# Reading a nanobody interface through its variants

The target is a DUF4476 domain-containing protein from Mucilaginibacter: MKKVLYTALLLALSFGAKLSAEQVRHRFEVPVHQKIQHPKQAMPDEQAHAILAAMQQKGSDGDKVLVLTAGVKDKGITTKQLTPLLKQFAADPGKLVSAKFAYPYTVDYKQYDKLKDLFADEDSKRELESYVSKHDR

The starting binder is a nanobody (VHH): QLQLVETGGGLVKPGGSLRLSCVVSGFGVMFAGMAWVRQAPGKELEWVSSILAVFGLIYYEDSVKGRFTISTDNAKNTLYLQMSSLKPEDTAVYYCARLIIFEPTILYWGQGTQVTVSS

Modelled complex:
């Protein structure tokens, strides 16, 4: 949630019109200094299964995003636990926002690129890869 | 074909209201970070408001809080900005923009719609 707020503020500060983007971007450039501290302990498998069951009761990808993100927030999860959750989405947009949300909470984040194989669209795969690369420092 | 098409601008007196619309094609507004930004003549680009509809997250620049309301109609894939109590300082070209989720990057933005607030 705080990252979405910072993204909106940094966008407003770093944005320029297409015709003068370099001039405005230079003036509004804001460095990003925060490092993600990934958890060291994953949730019990029973908790991951409970999130899955709750997601399966939802009829839309929007509601599934809310279940997944509420269940993962401020907890640890592995890519193995996360994979069945991401597979519940009917389409890439909900899957992608959920995968990006879950990344800071993922114990084995260095395995995150393997999750791209769950996506149908190459644009979704590239966006996930770009996100992981920018935050793997 | 990714398109953002803004409409609803025009000339309005101080204290008046306008509703801007941005019809989106090529992606779903519900799962994207969306924003309104504006540029007054001779001034820097200014962030106005943003929304991440799937989470119900809404943010406003301080000078528009209480006067402007951002929203989406996910069935019509449309972003709105309801502007009320308009002031001459709100005069600008208003752009609809797609943000990359959780990143400080505009992916693309529309052609803009002119809003003029004048006596």
């Amino acid at each position: 949630m705080k990252k979405v707020l910072y993204t909106a503020l940094l966008l407003a500060l770093s944005f320029g019109a297409k015709l003068s983007a370099e001039q405005v971007r230079h003036r509004f450039e804001v460095p990003v200094h925060q490092k993600i501290q990934h958890p060291k302990q994953a949730m019990p498998d029973e908790q991951a299964h409970a999130i899955l069951a709750a997601m399966q009761q939802k009829g839309s990808d929007g509601d599934k995003v809310l279940v997944l993100t509420a269940g993962v927030k401020d907890k640890g999860i592995t890519t193995k636990q996360l994979t069945p959750l991401l597979k519940q989405f009917a389409a890439d947009p909900g899957k992608l926002v959920s995968a990006k949300f879950a990344y800071p909470y993922t114990v084995d984040y260095k395995q995150y690129d393997k999750l791209k194989d769950l996506f149908a669209d190459e644009d979704s795969k590239r966006e996930l890869e770009s996100y992981v690369s920018k935050h793997d420092r | 074909q990714l398109q953002l098409v803004e409409t609803g601008g025009g000339l309005v007196k101080p204290g008046g209201s306008l509703r801007l619309s941005c019809v989106v094609s090529g992606f779903g507004v519900m799962f994207a970070g969306m924003a309104w930004v504006r540029q007054a003549p001779g001034k820097e680009l200014e962030w106005v408001s943003s929304i991440l509809a799937v989470f119900g997250l809404i943010y406003y620049e301080d000078s528009v809080k209480g006067r402007f309301t951002i929203s989406t109609d996910n069935a019509k894939n449309t972003l709105y900005l309801q502007m009320s109590s308009l002031k001459p300082e709100d005069t600008a070209v208003y752009y609809c923009a797609r943000l990359i989720i959780f990143e400080p990057t505009i992916l693309y933005w529309g052609q803009g719609t002119q809003v003029t607030v004048s006596s």

The site lies mostly on helices. The binder's CDR1 and CDR2 loops meet a largely nonpolar patch around target Gly62, Val65, Pro93 and Val97, while CDR3 reaches a charged area around target Lys100, Glu127 and Lys134. Numbering runs sequentially along each chain and follows no antibody scheme.

Every structure and outcome here comes from a computer model, and none is measured. Each variant is built on the running best and compared with it.

## CDR1 and the flanks of CDR3

What does I106W do at a CDR3 position where isoleucine has no lasting contact with the target? Predicted affinity decreases. Trp106 rests against target Phe28, and the binder shifts so that its Pro104 meets target Val30. Accommodating so large a ring may cost more than these contacts return.

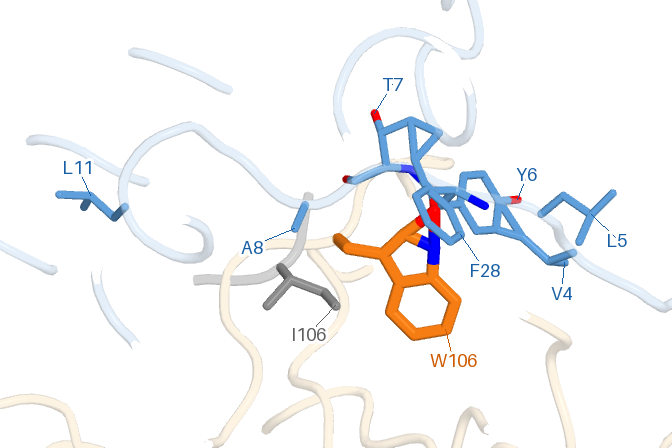
I106W near target Phe28 and Tyr6, with the old side chain in gray, the new one in orange and target residues in blue. Dashes in these pictures mark polar contacts in a single prediction; the discussion ignores those that don't recur across predictions.

Gly33 in CDR1 also lacks a regular partner, so does G33S matter? It brings a predicted gain and becomes the running best. Ser33 makes no consistent contact either, but the binder moves and its framework Trp47 meets target Phe28. Serine, being less flexible than glycine, may steady the loop.

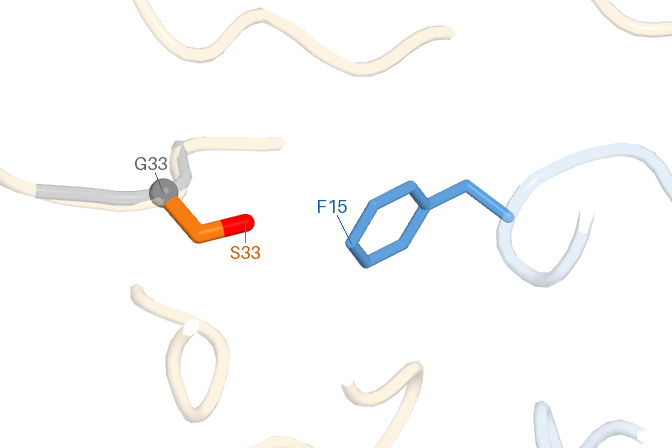
G33S near target Phe15, with the old binder laid onto the new pose.

What follows from M30Q with L99M, when binder Met30 only grazes target Gly62 and Leu99 has no stable contact? The pair is less likely to bind, by the model. Gln30 still grazes Gly62 and Met99 finds no partner, while binder Phe55 trades target Leu66 for Phe101. These small differences do not clearly explain the loss.

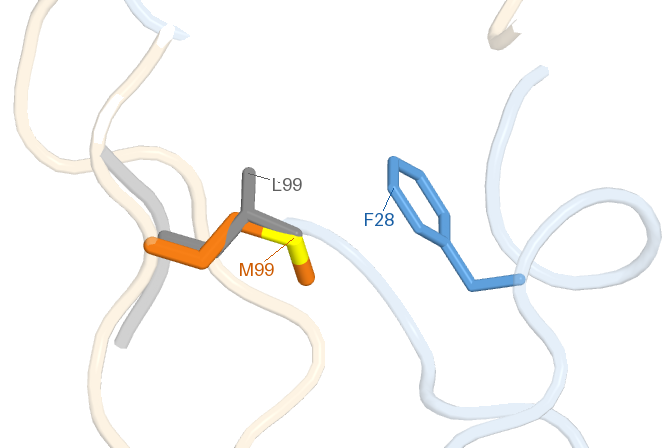
L99M and target Phe28, with the old binder laid onto the new pose.

Binder Phe31 lies against target Asp61, Gly62, Val65, Pro93 and Gly94. How does it take an added hydroxyl, in F31Y? The result is a predicted loss. Tyr31 forms a hydrogen bond to the Gly62 backbone but leaves Asp61 and Val65, and binder Trp47 parts from target Phe28. The new bond apparently does not repay the lost packing.

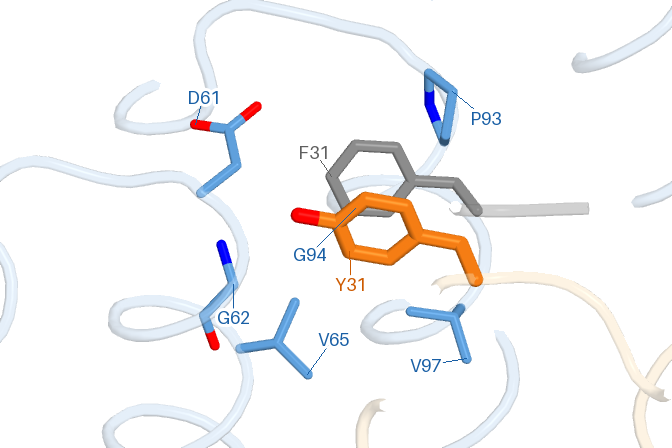
F31Y among target Asp61, Gly62, Val65, Pro93 and Gly94.

And if F31R puts arginine in place of that same ring? Predicted affinity decreases sharply, and the model cannot place the binder reliably. A flexible, charged side chain probably suits this patch poorly, since glycine, proline and valine offer a surface better matched to a flat, nonpolar ring.

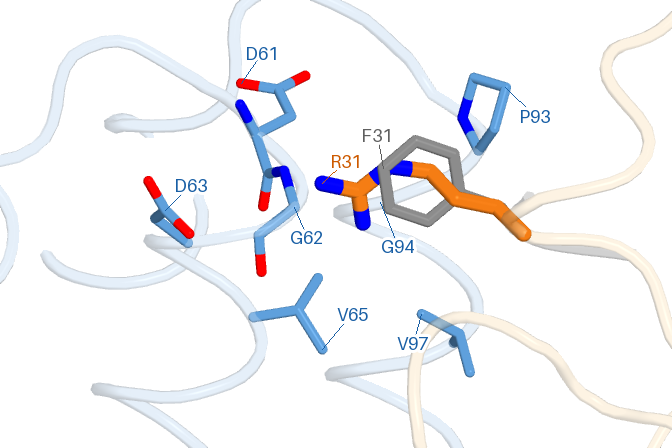
F31R laid onto the earlier pose, near target Gly62, Val65 and Pro93.

## Across the three loops

What happens when F55Y and E103F come together? Binder Phe55 touches target Val65, Leu66, Thr69 and Val97, and binder Glu103 forms a salt bridge with target Lys134. This variant is far less likely to bind, by the model, and has no dependable pose. A hydroxyl among nonpolar neighbours, the lost charge pair, or both could be responsible.

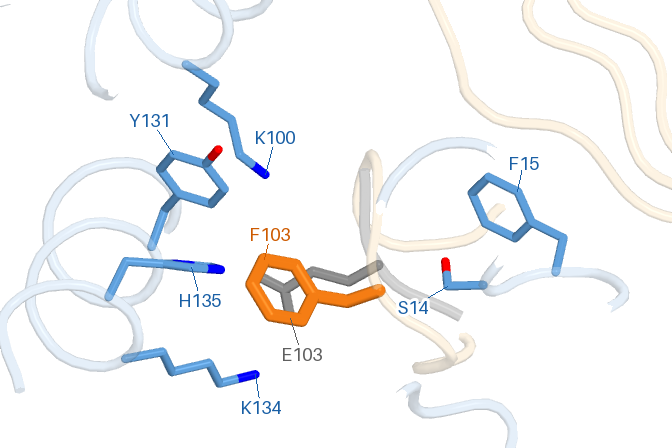
E103F laid onto the earlier pose, near target Lys100, Tyr131, Lys134 and His135.

Can bulk move along CDR1, with F31S removing the ring from the target's Gly62 patch and S33L enlarging a residue with no steady partner? The predicted loss is large, and no convincing complex emerges. Serine presumably cannot cover what the ring covers, and leucine may crowd the loop, but the pair does not separate these effects.

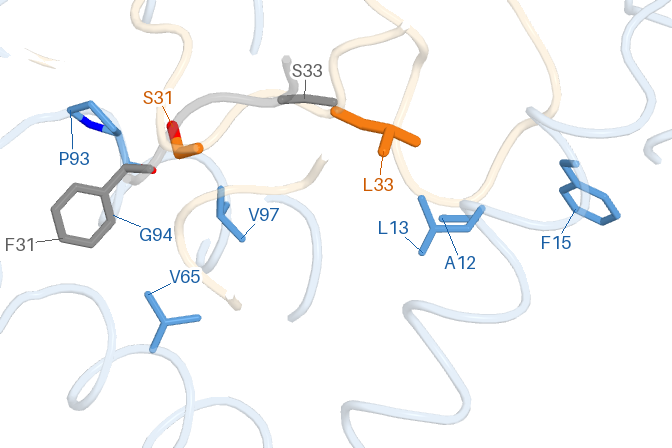
F31S and S33L with target Phe15, Val65, Pro93 and Gly94.

What about S33I alone, which replaces that unpartnered serine and keeps binder Phe31? Predicted affinity again decreases steeply, leaving the binder's placement uncertain. Since serine outranks both glycine and isoleucine, position 33 seems to need a small side chain, perhaps a polar one. A residue can matter without touching the target.

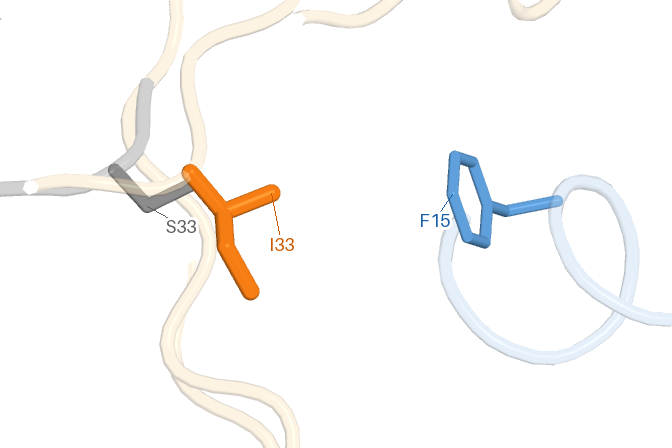
S33I with target Phe15.

How do two smaller residues fare, with S33G restoring the glycine and V54A trimming a CDR2 valine that touches target Val65? They give a large predicted loss and no trustworthy pose. Undoing Ser33 probably explains part of it. The starting design does form a modelled interface with Gly33, however, which suggests that Val54's nonpolar contact matters too.

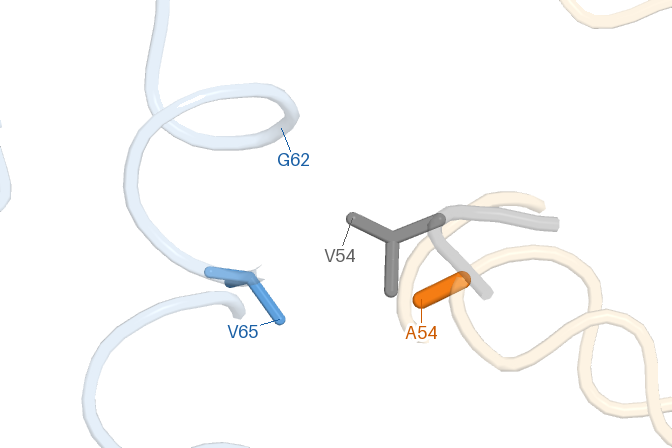
V54A beside target Gly62 and Val65.

In CDR3, Glu103 pairs with target Lys134 and Pro104 leans on target Phe28. What do E103N and P104Y make of this stretch? By the model, binding becomes much less likely, and no arrangement is clear enough to read contacts from. Asparagine removes the charge and tyrosine releases proline's backbone constraint, and either might unsettle the loop.

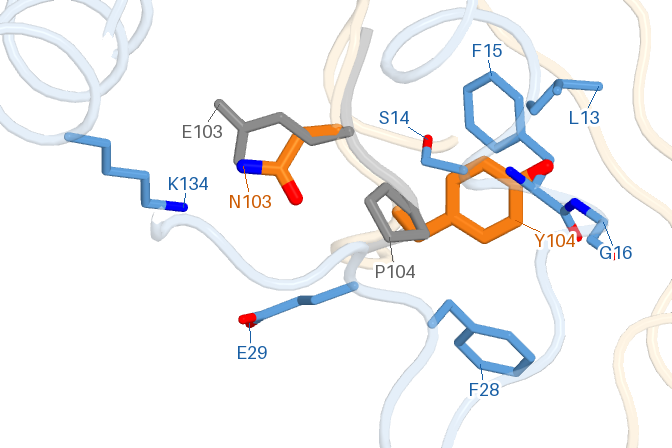
E103N and P104Y laid onto the earlier pose, near target Phe28 and Lys134.

What comes of M30F with T105E, where binder Met30 brushes target Gly62 and Thr105 has no regular contact? Predicted affinity increases, and both replacements join Ser33 in the running best. Phe30 still only brushes Gly62, while Glu105 forms a salt bridge with target Lys134, and binder Trp47 loses target Phe28. The charge pair is a plausible cause, though neither replacement is tested alone.

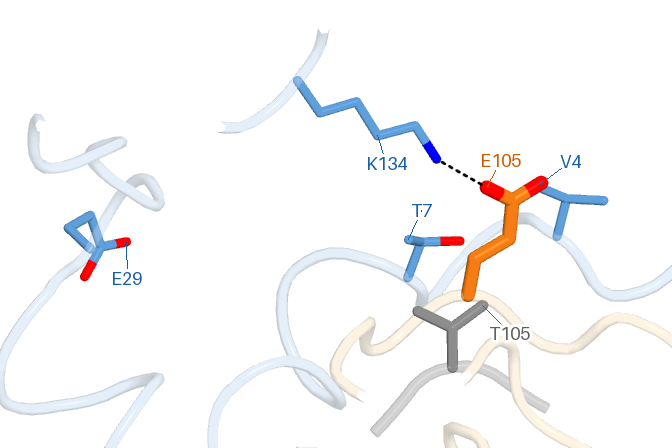
T105E with target Lys134 and Glu29.

## CDR2 and its surroundings

How does F55L fare, replacing the ring that sits on target Val65, Leu66, Thr69 and Val97? The variant is more likely to bind, by the model, and becomes the running best. Leu55 keeps all those partners except Leu66, and binder Val54 now reaches target Gly62. A smaller side chain that is still nonpolar may let CDR2 settle more snugly.

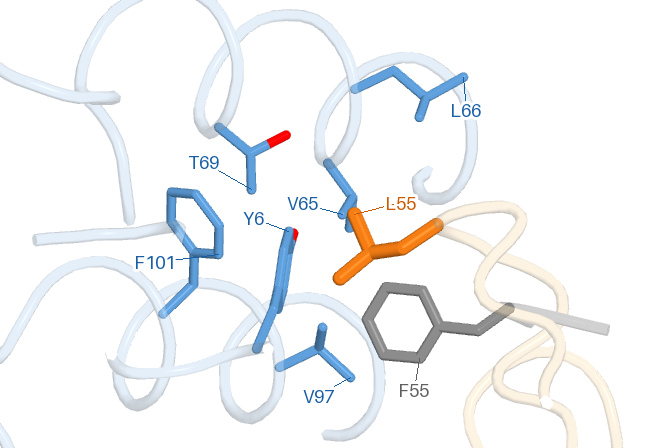
F55L among target Val65, Leu66, Thr69 and Val97.

Neither Ser50 in CDR2 nor Tyr108 in CDR3 holds on to the target, so what do S50R and Y108I change? Predicted affinity stays about level, and the running best stands. The new residues find no partners either, which may be why they are tolerated, although binder Pro104 slips away from target Phe28.

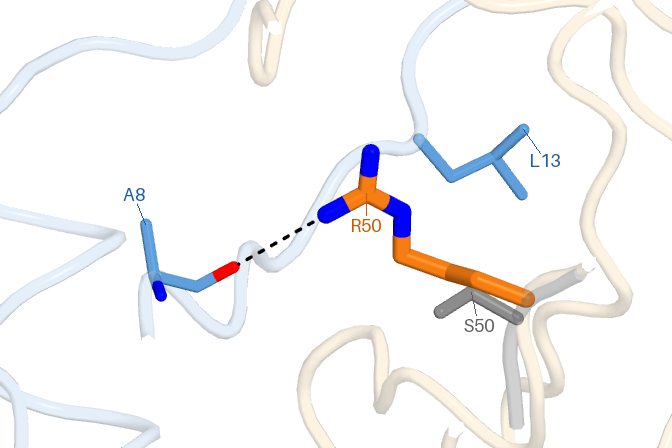
S50R with target Ala8 and Leu13.

## CDR3 and the charged area

Binder Ile100 touches target Glu127, while Ile101 contacts target Val97 and Lys100, with a backbone hydrogen bond to the lysine. What is the effect of I100R with I101L? There is no clear predicted gain or loss, and neither is kept. Arg100 forms a salt bridge with Glu127, and Leu101 adds target Leu96 to the existing contacts. But the arginine also sits near the positive target Lys134, and binder Pro104 leaves target Phe28, so benefits and costs may cancel.

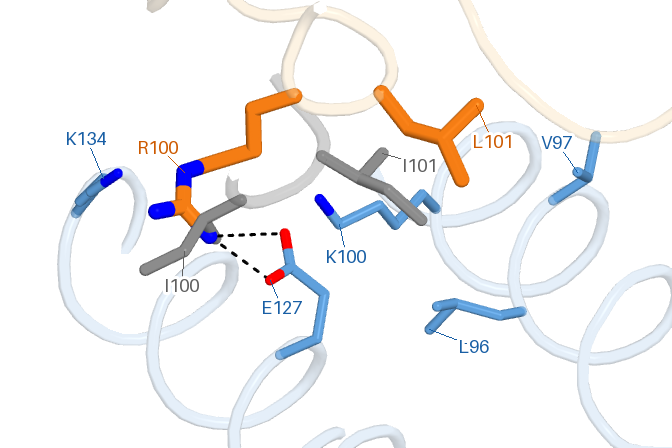
I100R and I101L with target Leu96, Val97, Lys100, Glu127 and Lys134.

What if F30T replaces the ring skimming target Gly62, while I100L reshapes the side chain on target Glu127? Binding is about as likely as before, by the model, so the running best is unchanged. Thr30 has no lasting contact, and Leu100 stays on Glu127. Binder Glu103 trades its hydrogen bond to target His135 for a salt bridge with Lys100, Trp47 gains target Leu19, and Pro104 loses target Phe28. An aromatic residue at position 30 seems dispensable.

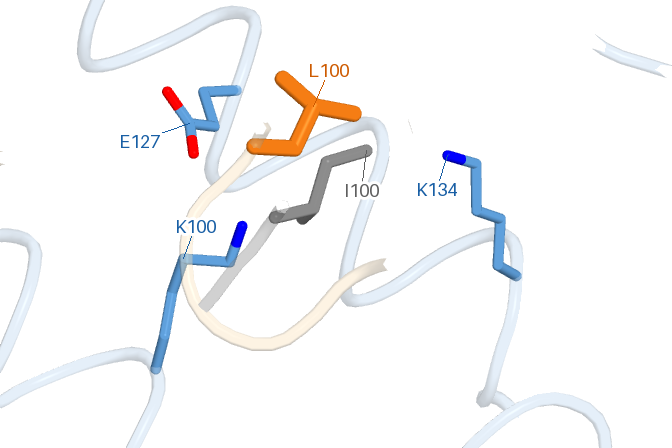
I100L with target Lys100, Glu127 and Lys134.

How does L107K do, placing a positive charge where binder Leu107 has no steady partner? Predicted affinity hardly moves, and leucine stays. Lys107 forms salt bridges with target Asp123 and Glu127, while binder Pro104 again loses target Phe28. Exposed charge pairs compete with water, which may limit their value here.

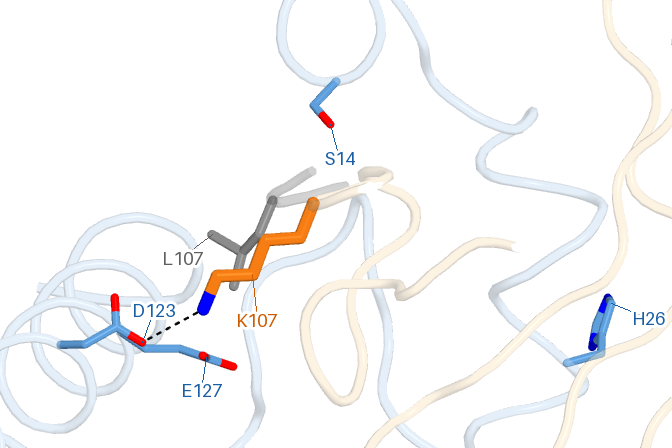
L107K with target Asp123 and Glu127.

And what does I106Y do in place of the binder's unengaged Ile106? The prediction is essentially unchanged, and the replacement is not carried forward. Tyr106 reaches target Phe28, as tryptophan does, so that contact alone seems to offer little. Tyrosine may be easier to accommodate, though the two are tested on different backgrounds.

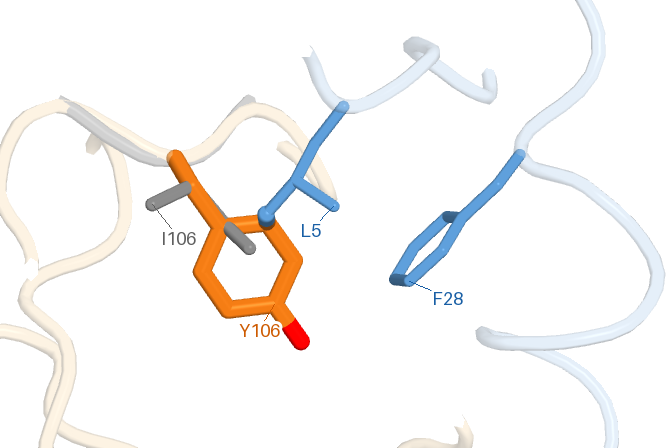
I106Y near target Leu5 and Phe28, with the old binder laid onto the new pose.

## The whole interface

The best design overall carries M30F, G33S, F55L and T105E, a large predicted gain over the start with a confidently modelled interface: QLQLVETGGGLVKPGGSLRLSCVVSGFGVFFASMAWVRQAPGKELEWVSSILAVLGLIYYEDSVKGRFTISTDNAKNTLYLQMSSLKPEDTAVYYCARLIIFEPEILYWGQGTQVTVSS

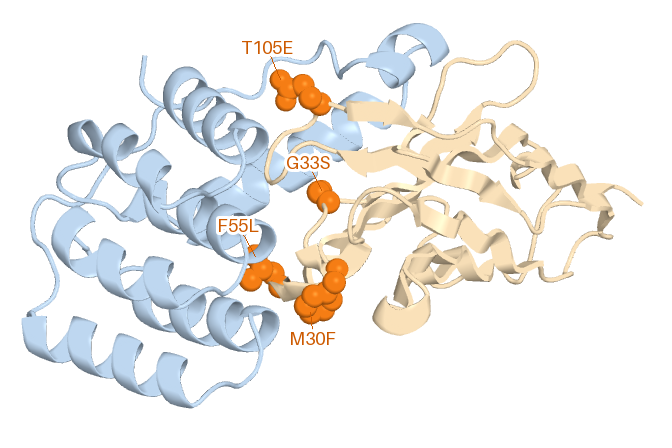
The final complex, with the target in pale blue, the binder in pale orange and side chains that differ from the start as orange spheres.

On the target's nonpolar patch, the predictions favor well-fitted hydrophobic side chains: binder Phe31 against Gly62, Pro93 and Gly94, binder Val54 against Gly62 and Val65, and binder Leu55 against Val65, Thr69 and Val97. Nearby, they favor a small serine at binder position 33.

In CDR3, the favored design keeps Ile101 and Phe102 against target Lys100, Glu103 on target Tyr131 and His135, and Pro104 on target Phe28, with the acidic Glu105 facing target Lys134. The evidence for these positions comes from contacts and paired replacements, so it is less direct.

The predictions argue against a hydroxyl or positive charge at binder position 31, bulk at 33 and tryptophan at 106, and more tentatively against trimming Val54 or disturbing Glu103 and Pro104. Extra contacts from positions 100, 106 and 107 bring no predicted gain in these variants, so preserve the fit of the central residues before adding to the edges.